# Tuning a nanobody against a PTS EIIB domain

The starting design is a 119-residue nanobody with no reliably predicted way of sitting on its target, a PTS EIIB type-2 domain-containing protein from Bacillota. All the structures here are computed, and each verdict on binding comes from assessing those modelled interfaces, with nothing measured.

Target sequence: MKEKVTILCCCGAGICTSNYLREEIEDRIKQEGLKNVKVVLCRVNDVDEAINNADLLVTTVEMKSDYPVPMIRALGIMLDDKAAKKALDEIIAEVRKIQQ

Starting nanobody: QWQLVESGGGLVQAGGSLRLSCTASGFDKDPILMGWYRQTAGNEREWVAFILVGGFTVYADSVKGRFTISRDNAKNTVYLQMNSLKPEDTAVYYCAAREFRRRGGKKYWGQGTPVTVSS

The two are predicted to dock like this:
Amino acid sequence: MKEKVTILCCCGAGICTSNYLREEIEDRIKQEGLKNVKVVLCRVNDVDEAINNADLLVTTVEMKSDYPVPMIRALGIMLDDKAAKKALDEIIAEVRKIQQ
Amino acid sequence: QWQLVESGGGLVQAGGSLRLSCTASGFDKDPILMGWYRQTAGNEREWVAFILVGGFTVYADSVKGRFTISRDNAKNTVYLQMNSLKPEDTAVYYCAAREFRRRGGKKYWGQGTPVTVSS
Repeated sequence: MKEKVTILCCCGAGICTSNYLREEIEDRIKQEGLKNVKVVLCRVNDVDEAINNADLLVTTVEMKSDYPVPMIRALGIMLDDKAAKKALDEIIAEVRKIQQ
Repeated sequence: QWQLVESGGGLVQAGGSLRLSCTASGFDKDPILMGWYRQTAGNEREWVAFILVGGFTVYADSVKGRFTISRDNAKNTVYLQMNSLKPEDTAVYYCAAREFRRRGGKKYWGQGTPVTVSS
């Protein structure tokens, strides 16, 4: 159980897409009333180093490595409202599990 | 003026193949997520396959292994190769593009190209 959760958010596209992904996750966290959750952007090439400080990996691209934290594929956030809801529900469920 | 122009739809027997094309013009913003949605009568459009500006692809579970999305940058054209088609794939297929900004972005739609897969 951890009170603080760091979400490492990795997008293979440009900065505007990365910020959009982060903002959608942050808005949903706020809507759920979750506390002590931090979202950190990361380039794909930097994940191996940054993962050591993360509790959850959220990515829009295929990742090759077995990381020591849960991984959620969240490209749905960028596709439509239904796919976004499904992806955000998964992220929230995992954050709650970690904080419990 | 932006445009998305689709082609390649039609009637095909189950087990057959079709290749859809979508040519984009007039888009002036990065990044662009491009791909395909489909819609059956009485239902909402559902996403099918998308390609990110960096070349990464994503597929709906129902089409994985059967459909392949690709992009020809020289022609600014996105293709959907649809193999092993099933009657359940019958739909109007829409090319779509998204641009992203902080707090949203715009969605762009083609006019749709109908695909019918007969038993």

Numbering runs sequentially along each chain and follows no antibody scheme. Each trial is made from, and compared with, the working design, meaning the best one so far.

## The CDR2 and CDR3 loops

Trial 1 changes V to S at position 58 in CDR2, and predicted affinity falls. A hydrophobic side chain becomes small and polar, but neither version docks reliably, so contacts cannot explain the drop. V58 stays.

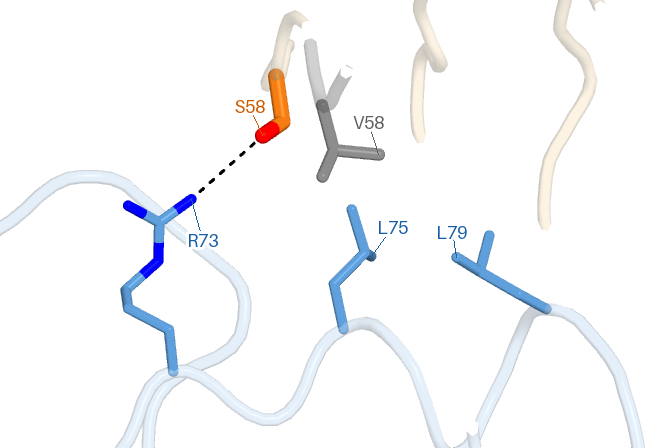
V to S at position 58 near target R73, L75 and L79, with the old side chain gray, the new one orange and target residues blue. These views use one predicted model apiece and draw its polar contacts as dashes; only those that persist from model to model count as bonds in the text.

Trial 2, F to W at position 100 in CDR3, is predicted to bind worse. The larger ring leaves the placement just as uncertain, and F100 is retained.

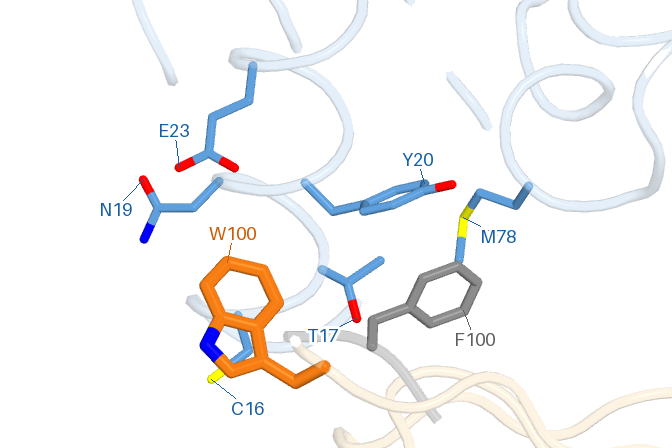
F to W at position 100, with target C16, T17, Y20 and M78.

Trial 3 changes F to R at position 56 in CDR2 and underperforms in silico. Trading an aromatic ring for a positive charge still gives no trustworthy interface to interpret.

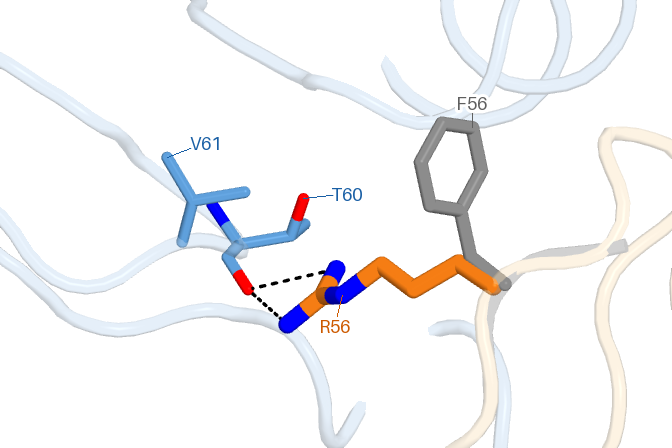
F to R at position 56, with the old binder laid onto the new pose near target T60 and V61.

In trial 4, G to L at position 105 in CDR3 makes predicted binding far stronger. The nanobody now has a defined pose, with L105 resting against target Y20 and M78. Leucine plausibly supplies a hydrophobic anchor that glycine cannot, and it may also stiffen the loop. This becomes the working design.

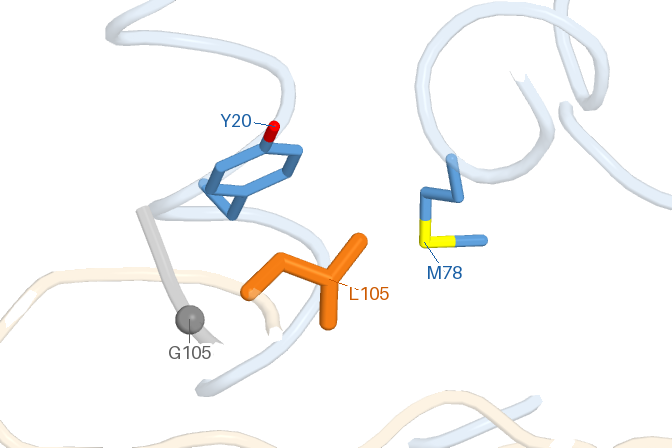
G to L at position 105, with target Y20 and M78.

## Around target V61, M78 and L79

Trial 5 changes F to L at position 56, and predicted affinity falls sharply. The ring lies against target G12 and V61, whereas leucine only grazes T60 and V61. The pose moves, separating binder I32 from target T17 and binder V53 from target A13, and breaking the hydrogen bond from binder Y37 to target D80. The ring seems to help seat the whole nanobody, and it stays.

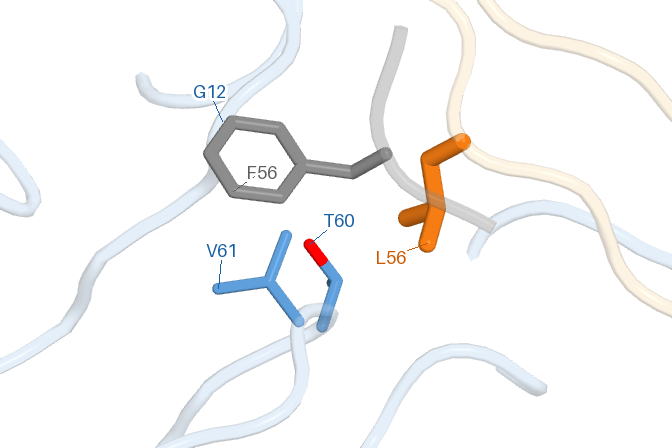
F to L at position 56, with target G12, T60 and V61.

With R to T at position 98 in CDR3, trial 6 is predicted to bind worse. Arginine hydrogen-bonds to the backbone of target M78 and L79 and leans on L79, while the shorter threonine makes no lasting contact. The nanobody shifts, bringing its W47 onto target L75, but its I32, Y37 and F100 lose contacts with target T17, D80 and C16, respectively.

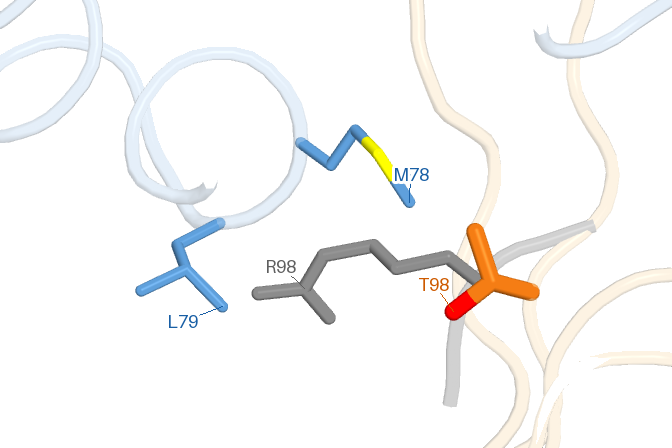
R to T at position 98, with target M78 and L79.

Trial 7, R to A at position 98, also underperforms in silico. The same backbone bonds disappear, and although binder L33 picks up target L79, binder I32 leaves target T17. Both replacements suggest that arginine's reach and hydrogen-bond donors are useful in this working design, which keeps R98.

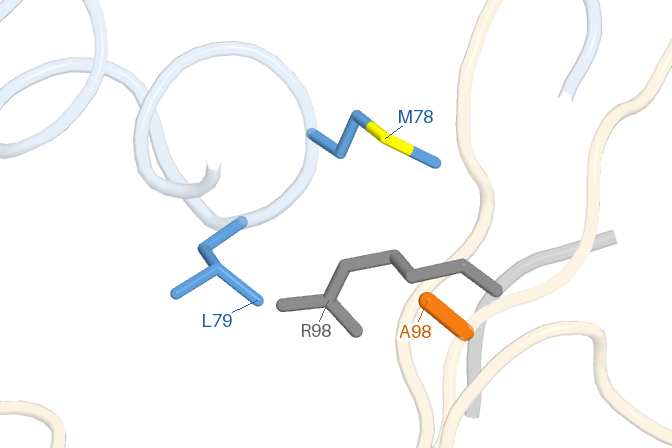
R to A at position 98, with target M78 and L79.

Trial 8 combines V to F at position 58, L to M at position 105 and K to R at position 107, and predicted binding is weaker. F58 adds target T60 and V61 to valine's contact with L75. In CDR3, M105 still meets target Y20 and M78, and R107 preserves a salt bridge to target D81. Other contacts form too, but binder I32, Y37 and V53 lose their links to target T17, D80 and A13. Those losses may outweigh the gains, though no single change can be blamed. None is kept.

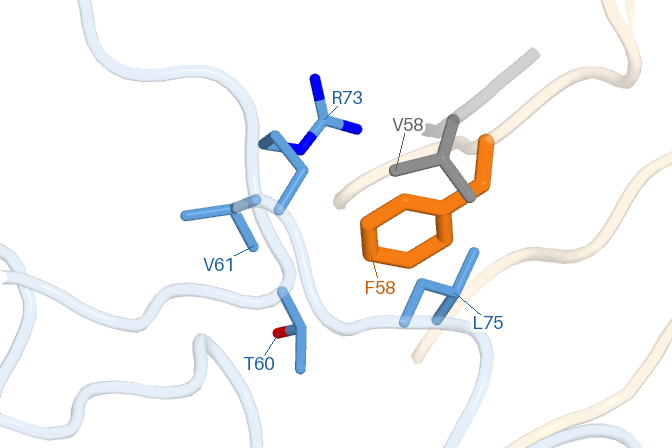
V to F at position 58, with target T60, V61, R73 and L75.

## The target's C11 loop and neighboring helix

Trial 9 changes L to F at position 52 and G to D at position 54, both in CDR2, and predicted affinity rises. Where leucine touches target G12 and A13, F52 spans C11, G12, V61, L75 and M78. Where glycine merely brushes the loop, D54 sits against target A13 and hydrogen-bonds to its backbone.

Binder W47 and F50 also settle onto target L75, and binder Y59 gains a backbone hydrogen bond with target E62, while a few contacts elsewhere lapse. The ring probably fills a hydrophobic hollow, and aspartate is well suited to accepting bonds from backbone amides. Their contributions cannot be separated, and both join the working design.

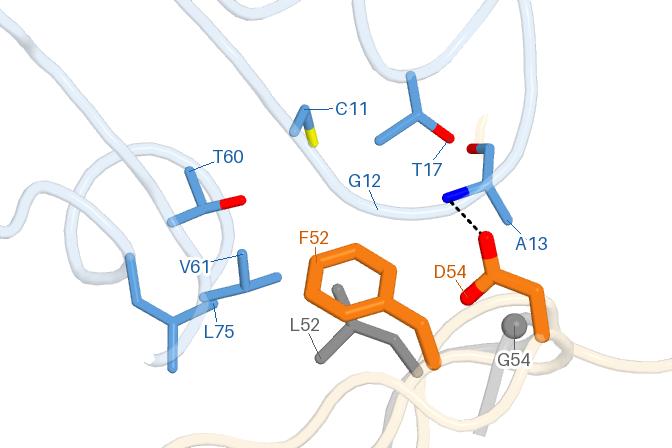
L to F at position 52 and G to D at position 54, with target C11, G12, A13, V61 and L75.

Trial 10 makes three changes, F to L at position 52, Y to H at position 59 and F to V at position 100, and is predicted to bind worse. L52 reaches only target G12, A13 and V61. H59 keeps the backbone bond with target E62 but drops the one with R73. V100 retains target T17 and Y20 while giving up C16 and M78, and binder R98 also loses its bond to M78. Thinner packing is a likely cause, and all three aromatics stay.

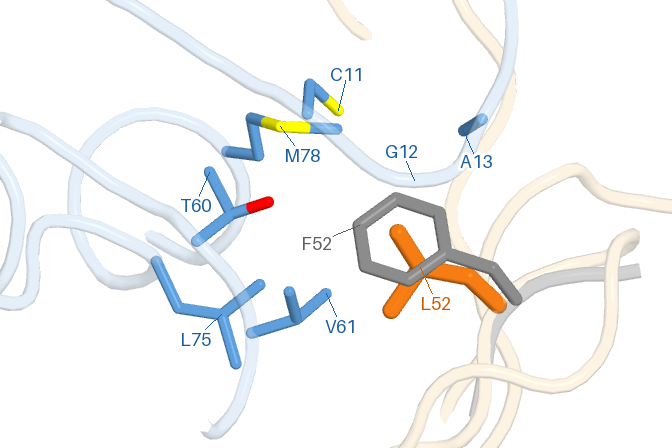
F to L at position 52, with target C11, G12, A13, V61, L75 and M78.

Trial 11 changes only F to L at position 100, and predicted affinity falls. Phenylalanine covers target C16, T17, Y20 and M78, but leucine meets just C16. Binder Y59 also loses its backbone bonds with target E62 and R73, so the cost may be partly indirect. The change is dropped.

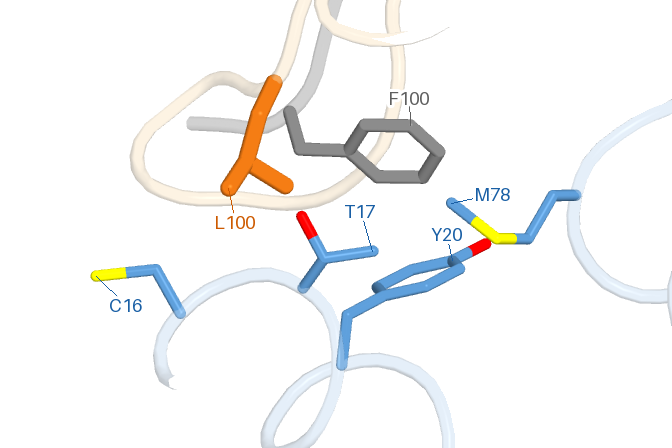
F to L at position 100, with target C16, T17, Y20 and M78.

## Target L75 to D81 and its surroundings

Trial 12 pairs V to S at position 58 with R to V at position 98, and it underperforms in silico. Serine exchanges packing against target V61 and L75 for a hydrogen bond to the T60 backbone. V98 loses arginine's hold on target M78 and L79, although binder K107 now bonds to the L79 backbone. Binder Y37 releases target D80, and binder F52 comes off target L75 and M78. The result echoes the earlier arginine replacements, but this trial alone cannot divide the blame.

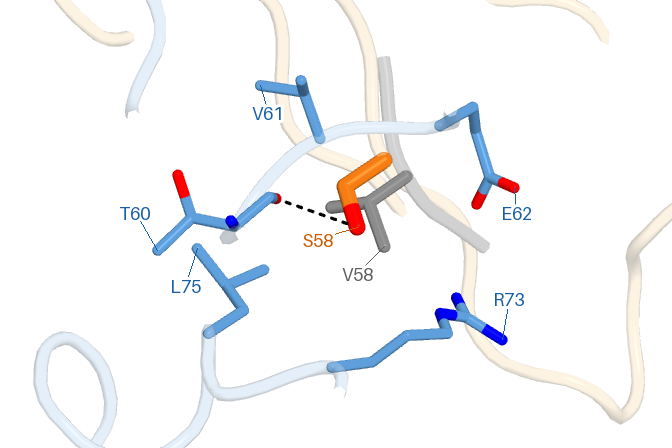
V to S at position 58, with target T60, V61 and L75.

In trial 13, L to D at position 33 in CDR1 and L to Y at position 105 make predicted binding far weaker. L33 lightly contacts target L75, M78 and L79, whereas aspartate only skims T17. Y105 keeps target Y20 and hydrogen-bonds to D81 but loses M78. The pose shifts, binder F50 and F52 leave target L75 and C11, and binder Y37 switches from target D80 to the L79 backbone. A charge beside a hydrophobic patch could be costly, as could the bulkier tyrosine. Neither is kept.

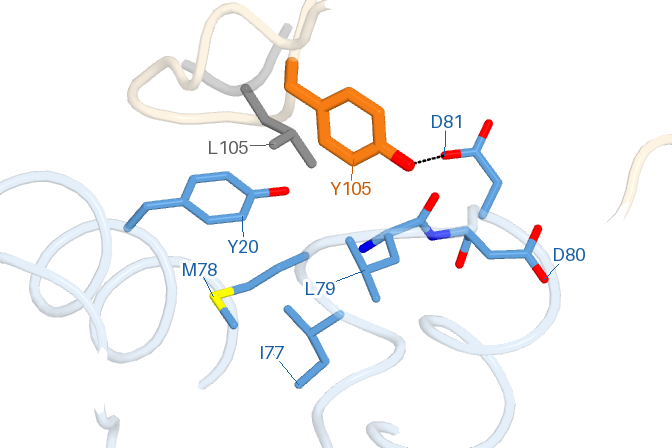
L to Y at position 105, with target Y20, M78 and D81.

Trial 14, L to V at position 33 alone, is predicted to bind far worse. Valine loses leucine's light contacts, and binder Y37, F50 and F52 are disturbed just as in trial 13. L33 may therefore support the neighboring interface residues, a role that its own sparse contacts would hide. It remains in place.

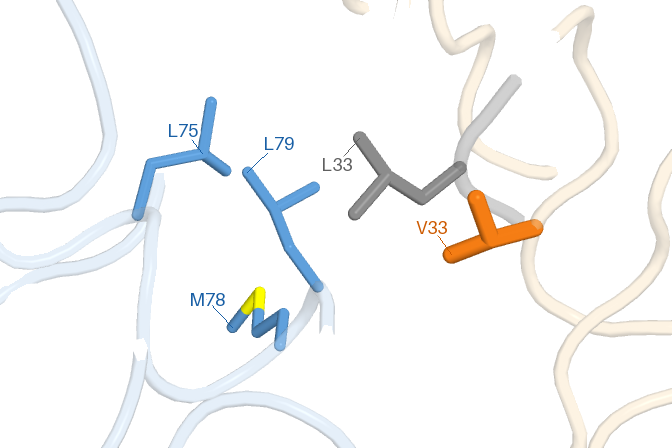
L to V at position 33, with target L75, M78 and L79.

Trial 15 changes V to S at position 58 alone and outperforms the working design in silico. Serine keeps target L75 and gives up V61, while binder D54 gains contact with target G12. The smaller residue may let CDR2 settle, though the contacts explain little. The same change loses in trial 1, so context matters, and comparison with trial 12 points to V98 as the liability there. S58 is carried forward.

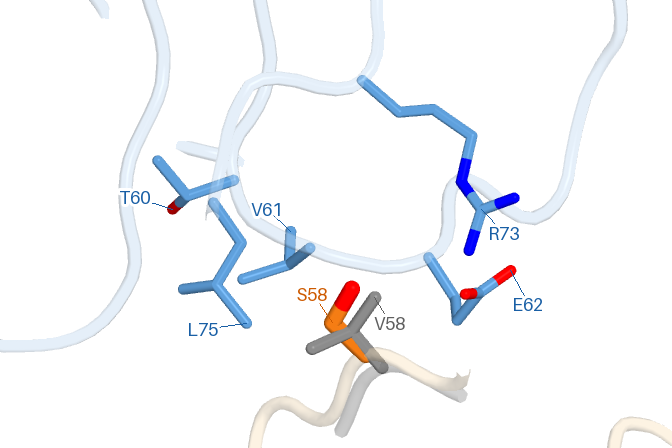
V to S at position 58, with target T60, V61, E62, R73 and L75.

Trial 16 combines T to V at position 57 in CDR2, R to V at position 98 and F to L at position 100, and predicted affinity rises. V57 keeps threonine's backbone-to-backbone bond with target E62. V98 only grazes target M78 and L79, without arginine's hydrogen bonds, and L100 meets C16 and T17 where phenylalanine meets T17, Y20 and M78. Binder L33 closes onto target L75 and binder K107 bonds to the target L79 backbone, while binder F52, D54 and F56 shed some packing.

The contacts do not clearly explain this gain, since V98 and L100 are both unfavorable earlier. Valine's preference for strands might help at position 57, but no trial isolates it. All three changes are kept.

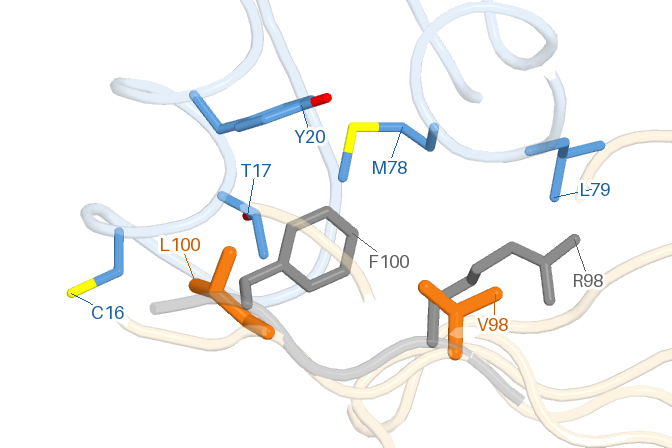
F to L at position 100 and R to V at position 98, with target C16, T17, Y20, M78 and L79.

## The whole interface

The best design comes from trial 16 and carries F52, D54, V57, S58, V98, L100 and L105. Its modelled interface is confident, and it is predicted to bind far better than the start.

Final nanobody: QWQLVESGGGLVQAGGSLRLSCTASGFDKDPILMGWYRQTAGNEREWVAFIFVDGFVSYADSVKGRFTISRDNAKNTVYLQMNSLKPEDTAVYYCAAVELRRRGLKKYWGQGTPVTVSS

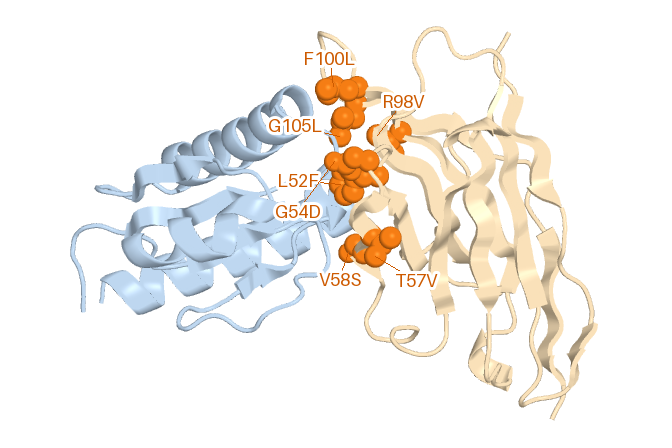
The final complex, with the target pale blue, the binder pale orange and the side chains that differ from the start as orange spheres.

The predictions favor a broad hydrophobic face on the binder. Leucine at 105 covers target Y20 and M78, phenylalanines at 52 and 56 meet target V61, and binder W47 and F50 cover target L75 and L79. Polar contacts surround this face: binder D54 bonds to the backbone of target A13, binder V57 and Y59 make backbone bonds with target E62, and binder Y37 bonds to target D80. Framework residues E44, D61 and K64 form salt bridges with target K82, R73 and E62, though no trial tests them.

The models also appear to favor a hydrogen-bond donor reaching the target L79 backbone, supplied by binder R98 or, in the final combination, K107. They argue against replacing L33 with a shorter or charged residue, or removing the ring at 56. Smaller side chains at 58, 98 and 100 are favored only in particular combinations, so they need rechecking whenever the rest of the interface changes.